Researcher: The target is a bacterial anti-sigma-factor antagonist: MNLDKVAVSRKQISGEVPMVVAEITDGCMYSGLFGSLDSARMSAVIEKLTYECESRCINLVIIDLGNVDAIDSAIAGQIIRLGNILKLVGVSTIYCGISSILANTMVTTGVSIGDVRVERDLKSALTLSYRLSGYKLIKNAE

The starting design is a 69-residue minibinder: DMAEFVKAVLRYYLGRLRDNPIAQDVLRQLLEQVDADPSPERLRRVLKFARSFGDTLVEMDEVAKAANN

The two are predicted to dock like this:
Amino acid sequence: MNLDKVAVSRKQISGEVPMVVAEITDGCMYSGLFGSLDSARMSAVIEKLTYECESRCINLVIIDLGNVDAIDSAIAGQIIRLGNILKLVGVSTIYCGISSILANTMVTTGVSIGDVRVERDLKSALTLSYRLSGYKLIKNAE
Amino acid sequence: DMAEFVKAVLRYYLGRLRDNPIAQDVLRQLLEQVDADPSPERLRRVLKFARSFGDTLVEMDEVAKAANN
């Protein structure tokens, strides 16, 4: 293995989106972002997530931000833009793990926390996604 | 070494969640990210993600099993 070729490949891989994606069930997808986000990475996230949602016929996506490093208001704006783009192509979004900066940006741009699907943590977001998909998460204990 | 520790944590959750296809998919992607870039920064972030994600899914799986009984 050539070290120079490996270094180039790692830089290209490191420039890729810091996210994992997994289909949950019938048209529902999980997307977990992590690490530091900048403008280029957010552009890549938007492109990749839009592509994945279209190619898999997704109508609901969880965007989990609980493991993303602190963001500034510009990146928060791009995260909101992602949700708006997805909504326009018929994909509902559930955000979870949002920061105070993202919450403030949602308010400033006229997005009320009460009017958008925002859940405190991953557990709540997954539970909501199962309810919206008609998926039975837990049997009643009677 | 730190990379091996983080992979051991990922394999622990893969074992705990072997019947959870979402968890399998996510945790395997995290293993790939460790293999691709085992830098201390990547390792720290993957470890944090794995523990947060894994503990959440384990808790949800345990609640589901209790409700079935």

How does it sit?

Modeller: All structures and binding effects here are computed, not measured. Binder helix 2 lays Ile22, Val26 and Leu30 across target Val20, Ile24, Tyr30 and Phe34. On binder helix 3, Phe49 covers the target's strands and adjoining loops, while Phe53, Thr56, Leu57 and Met60 meet the target helix bearing Leu122, Lys123 and Leu126.

Researcher: Taking that as the current lead, would a binder with p.Leu57Tyr be preferred?

Modeller: No, the lead is predicted to bind far better. Binder Leu57 rests against target Leu126, and with tyrosine no reliable pose emerges. The larger, polar-tipped ring may fit poorly there.

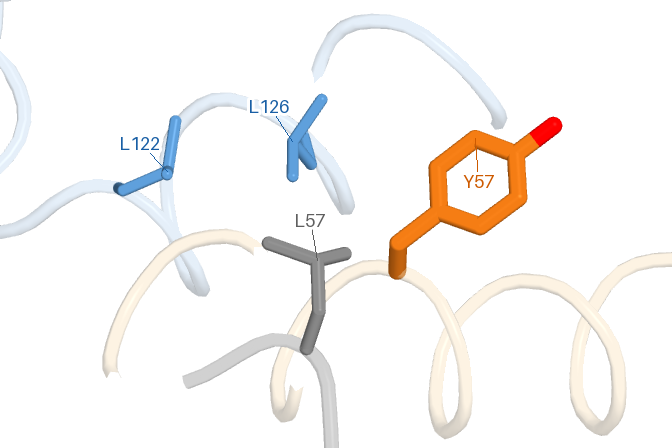
p.Leu57Tyr near target Leu122 and Leu126, with the old side chain gray, the new one orange and target residues blue. Here and below, any dashes link polar atoms that lie close in one sampled model; the text counts only contacts that most of the models share.

Researcher: p.Gln33Val with p.Ala36Trp: gain, loss or wash?

Modeller: A large predicted loss. On helix 2, binder position 33 trades target Phe34 for Pro18, and position 36, previously without a steady partner, reaches target Lys11 and Glu16. Neither substitution can be blamed alone.

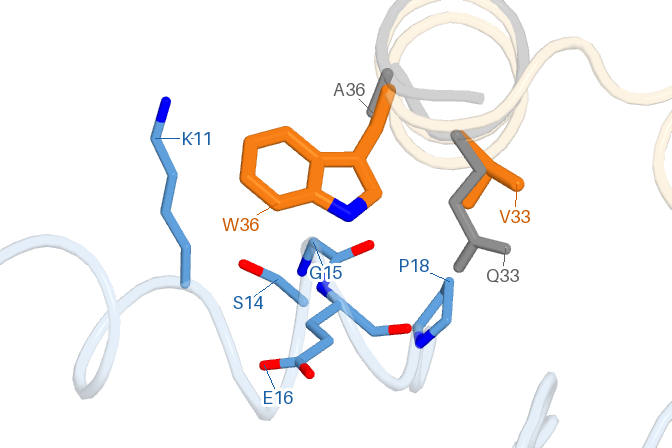
p.Gln33Val and p.Ala36Trp near target Lys11, Glu16 and Pro18, with the old binder overlaid on the new pose.

Researcher: Is complex formation favoured or disfavoured by p.Phe49Ile?

Modeller: Strongly disfavoured, in the prediction. Binder Phe49 touches target Val20, Tyr30, Gly32, Phe34 and Asn67, whereas the isoleucine variant cannot be placed with confidence. A smaller, branched side chain probably cannot span that patch.

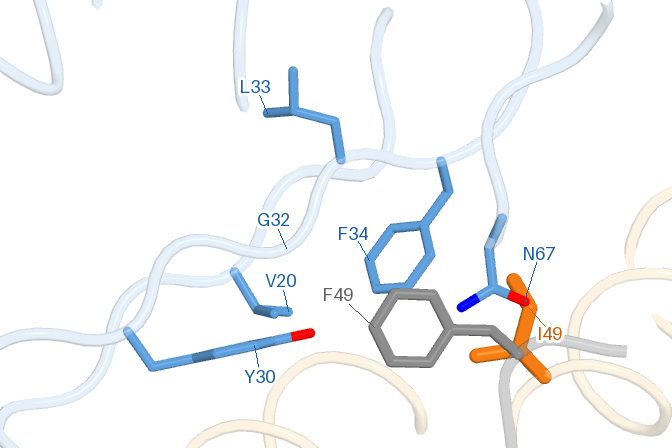
p.Phe49Ile among target Val20, Tyr30, Gly32, Phe34 and Asn67.

Researcher: If the binder carried p.Met60Ser, would binding get stronger?

Modeller: No, it is expected to weaken sharply. Binder Met60 lies against target Lys123, Leu126 and Leu137. Serine leaves the pose uncertain, plausibly because it is too short and polar to replace that packing.

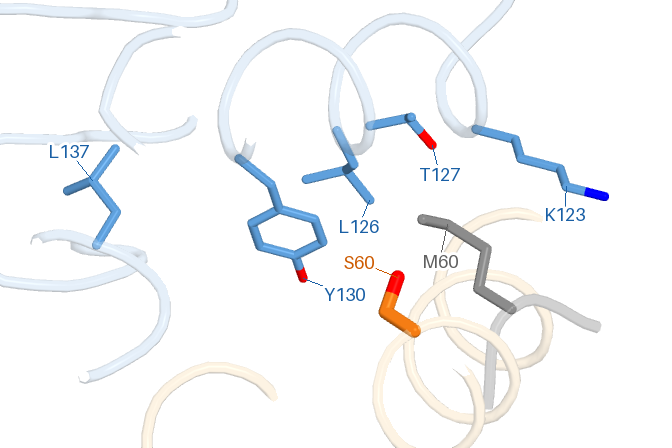
p.Met60Ser near target Lys123, Leu126 and Leu137.

Researcher: Is binding preserved with p.Phe49Tyr and p.Leu57Val?

Modeller: No, predicted binding is reduced. Binder Tyr49 keeps most of the ring's contacts and hydrogen-bonds to target Tyr30, while the shorter Val57 loses target Leu126. The cost could come from burying a hydroxyl, from the lost packing, or both.

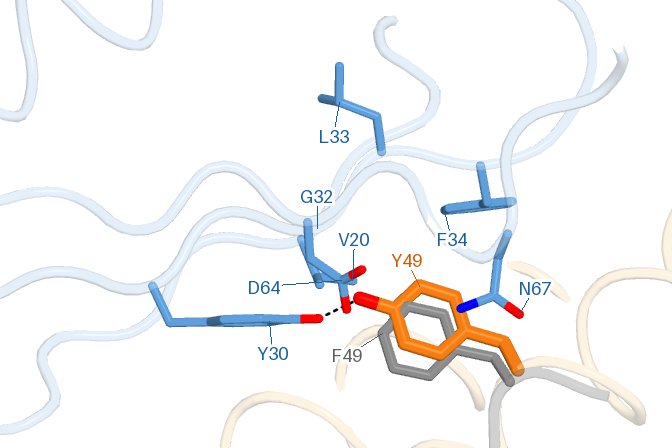
p.Phe49Tyr among target Val20, Tyr30, Phe34 and Asn67.

Researcher: Would p.Leu10Ile with p.Arg45His be preferred over the current lead?

Modeller: Yes, it is predicted to bind far better, and both substitutions carry forward. On helix 3, binder His45 stays against target Gly35 and replaces arginine's salt bridge to target Asp69 with a hydrogen bond, while binder Arg44 takes up a bridge to that aspartate. Position 10, on binder helix 1, has no steady target contact before or after. Compact histidine may suit these loops, but its effect is not isolated.

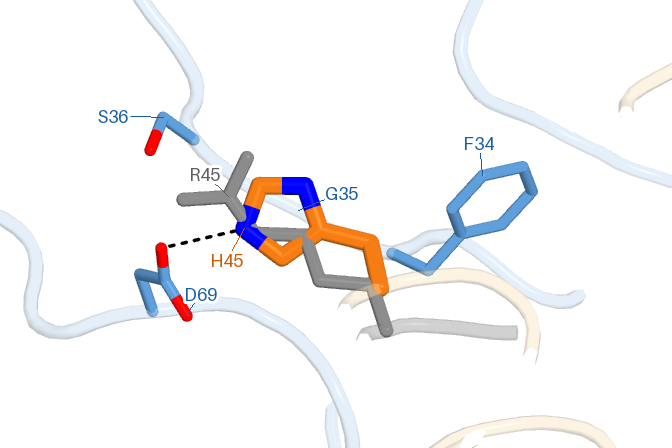
p.Arg45His beside target Gly35 and Asp69.

Researcher: Gain, loss or wash for p.Phe49Leu with p.Phe53Met?

Modeller: A large computed loss. Binder Leu49 keeps target Phe34 and Asn67 but gives up Val20, Tyr30 and Gly32, whereas Met53 retains target Tyr30 and Leu122. Binder Gln33 also loses a hydrogen bond to the backbone of target Val17. Reduced coverage at 49 is a plausible cause, though the substitutions come together.

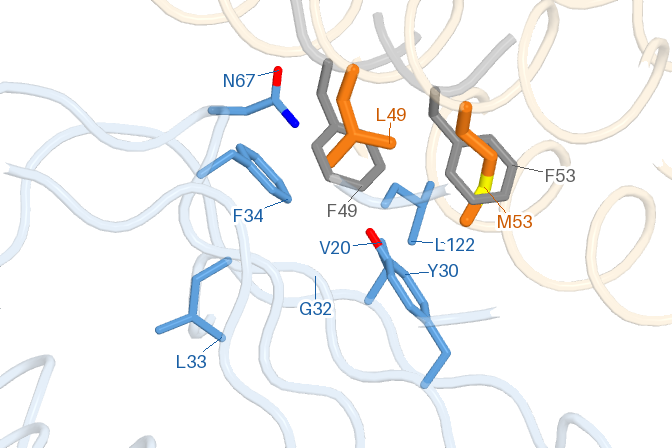
p.Phe49Leu and p.Phe53Met near target Tyr30, Phe34, Asn67 and Leu122.

Researcher: Does p.Leu30Lys favour or disfavour the complex?

Modeller: It is predicted to disfavour it heavily. Binder Leu30 sits against target Val20 and Phe34, and lysine yields no dependable pose. Burying a charge against those nonpolar side chains is probably costly.

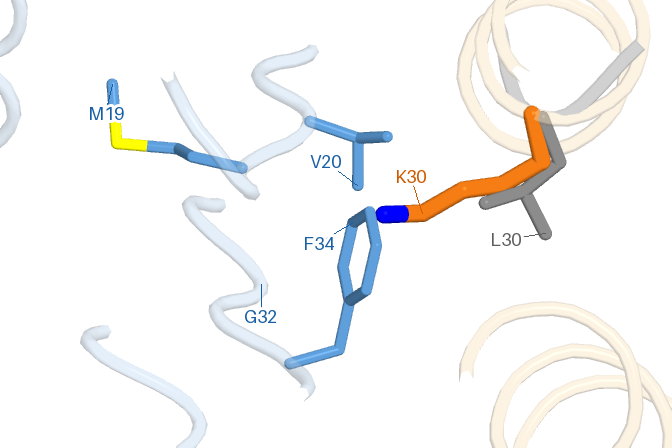
p.Leu30Lys near target Val20 and Phe34, with the variant overlaid on the earlier pose.

Researcher: Would p.Asp25Met strengthen binding?

Modeller: No, modelled binding stays about the same, so the lead stands. Either side chain on helix 2 touches target Ala22, suggesting that the charge matters little. Binder Arg44 loses its bridge to target Asp69 without evident penalty.

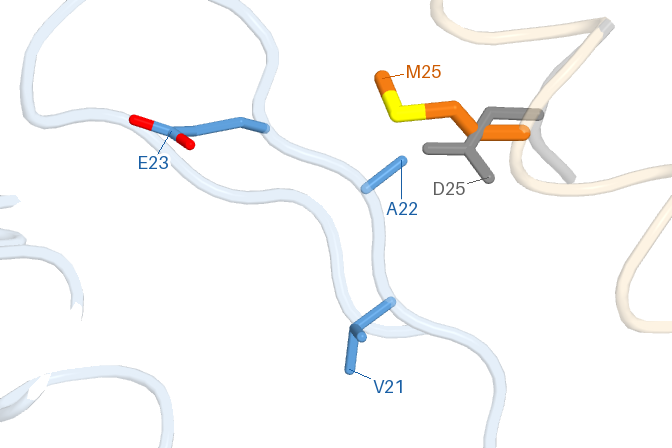
p.Asp25Met beside target Val21, Ala22 and Glu23.

Researcher: Is binding preserved in the p.Asn68Asp variant?

Modeller: Yes, essentially preserved in the prediction, and the lead is unchanged. Near the binder's C-terminus, neither residue holds a steady target contact. The binder's Arg44 bridge drops out here too.

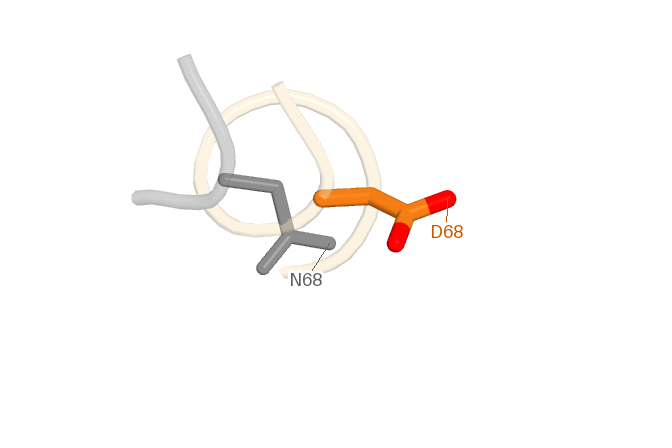
p.Asn68Asp with the old binder overlaid on the new pose and no target residue close enough to draw.

Researcher: Would p.Phe49Asn be preferred for engaging the target?

Modeller: No, the current lead is predicted to bind far better. No trustworthy pose remains, presumably because a small polar amide cannot replace the ring against target Val20, Tyr30 and Phe34.

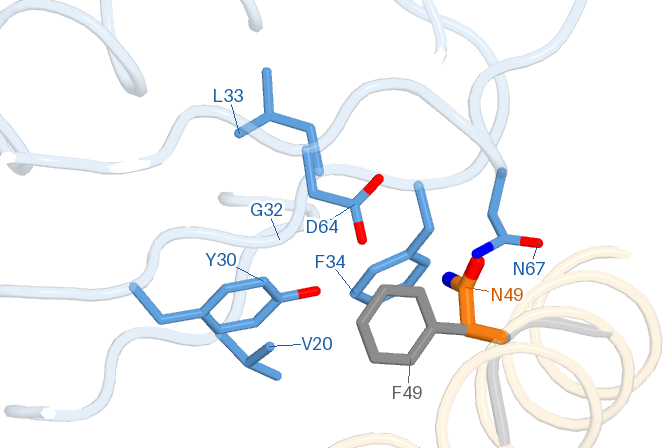
p.Phe49Asn near target Val20, Tyr30 and Phe34, with the variant overlaid on the earlier pose.

Researcher: Quick check on p.Leu30Met: gain, loss or wash?

Modeller: A predicted wash, and it is not kept. Binder Met30 loses steady contact with target Val20 and Phe34, binder Phe49 leaves target Tyr30, and the Arg44 bridge goes. Binder Arg42 now meets target Phe34 and may compensate, but the contacts do not fully explain the tolerance.

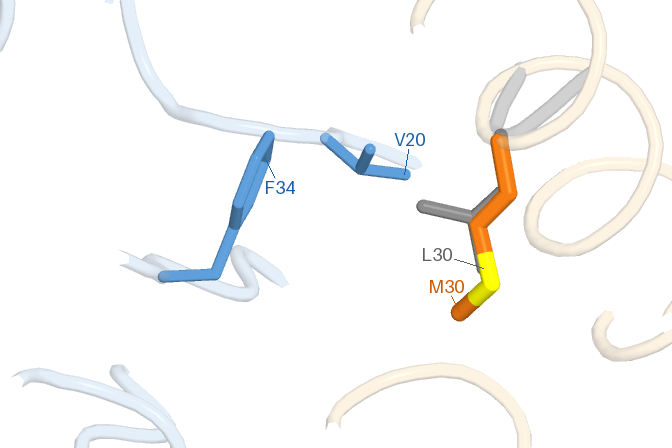
p.Leu30Met near target Val20 and Phe34.

Researcher: Is complex formation favoured by p.Gln33Tyr with p.Thr56Leu?

Modeller: It is disfavoured in the model. Binder Tyr33 keeps glutamine's contacts with target Val17 and Phe34, adds a hydrogen bond to the target Met19 backbone, and leans on Pro18, Met19 and Val20. Binder Leu56 keeps target Leu122 but loses Lys123. Either substitution could be responsible, and added contacts evidently guarantee nothing.

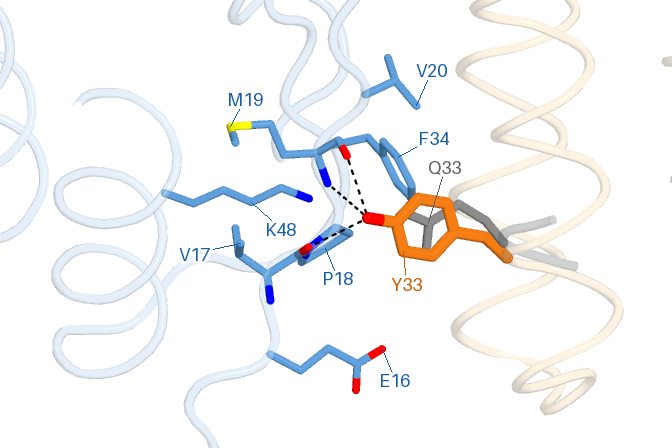
p.Gln33Tyr near target Val17, Pro18, Met19, Val20 and Phe34.

Researcher: If the binder carried p.Ile22Phe, would it bind more strongly?

Modeller: Yes, binding is predicted to strengthen, and this becomes the current lead. Binder Ile22 touches only target Ile24, while phenylalanine also reaches target Ala22, Tyr30 and Leu126. The ring seems to fill nonpolar space between the target's strands and helix. The gain comes despite losing the binder's Arg44 bridge.

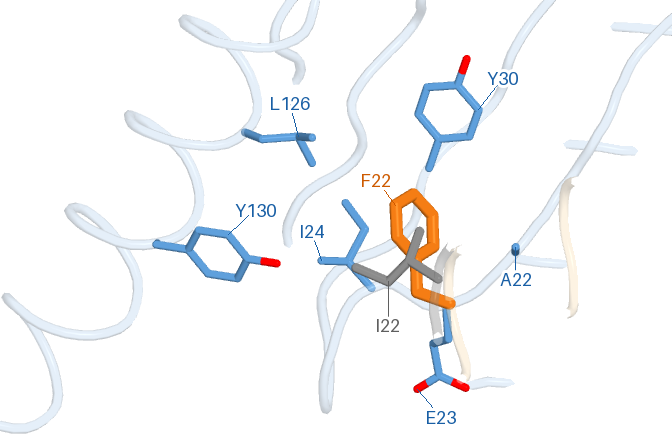
p.Ile22Phe among target Ala22, Ile24, Tyr30 and Leu126.

Researcher: Does p.Gln33His preserve binding?

Modeller: Yes, predicted binding is essentially unchanged, so glutamine stays. Histidine keeps target Phe34 and adds a hydrogen bond to the target Met19 backbone, which may only repay the cost of displacing water.

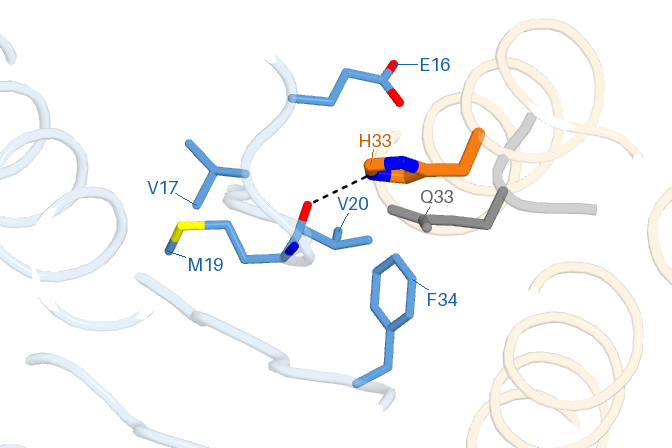
p.Gln33His near target Met19 and Phe34.

Researcher: Would p.Phe53Tyr be preferred over the current lead?

Modeller: No, neither is predicted to bind better, and phenylalanine remains. Both rings lie against target Tyr30 and Leu122, and the hydroxyl appears to add little.

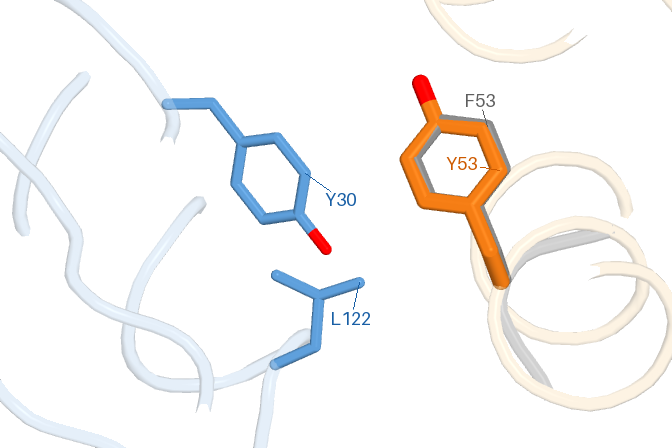
p.Phe53Tyr beside target Tyr30 and Leu122.

Researcher: p.Arg42Lys with p.Leu57Tyr: gain, loss or wash?

Modeller: A large predicted loss. On helix 3, binder Arg42 only grazes target Glu16 and Phe34, while lysine settles against Phe34. Binder Tyr57 keeps target Leu126 and hydrogen-bonds to target Tyr130. These contacts do not explain the loss, but tyrosine is the likelier cause, since it also fares badly alone in the starting design.

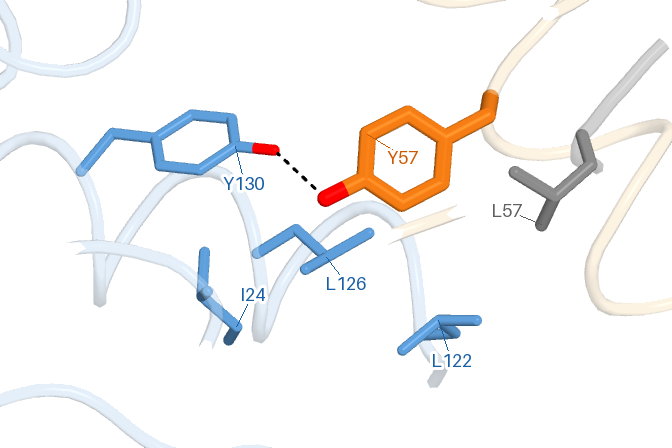
p.Leu57Tyr near target Ile24, Leu122, Leu126 and Tyr130.

Researcher: Which design ranks best overall?

Modeller: The one carrying p.Leu10Ile, p.Ile22Phe and p.Arg45His: DMAEFVKAVIRYYLGRLRDNPFAQDVLRQLLEQVDADPSPERLRHVLKFARSFGDTLVEMDEVAKAANN

It is predicted to bind far better than the start, with a confidently modelled interface.

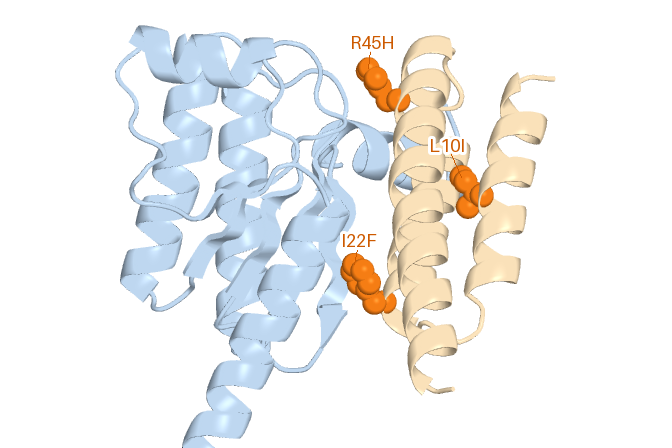
The final complex, with the target pale blue, the binder pale orange, and binder Ile10, Phe22 and His45 as orange spheres.

Researcher: What does this target want from a binder?

Modeller: The predictions favour aromatic rings around target Tyr30: phenylalanine at binder positions 22 and 49, and phenylalanine or tyrosine at 53. They favour binder Leu57 and Met60 against target Leu126, and a nonpolar leucine or methionine at 30. Binder His45, facing target Asp69, is favoured in company with Ile10. The best design also retains binder Gln29's hydrogen bond to the target Val21 backbone and binder Glu59's salt bridge with target Lys123, though no variant tests them.

They argue against smaller, nonaromatic residues at binder position 49, lysine at 30, tyrosine at 57 and serine at 60. Positions 25 and 68 tolerate the substitutions tried, and extra hydrogen bonds alone are a poor guide to predicted binding.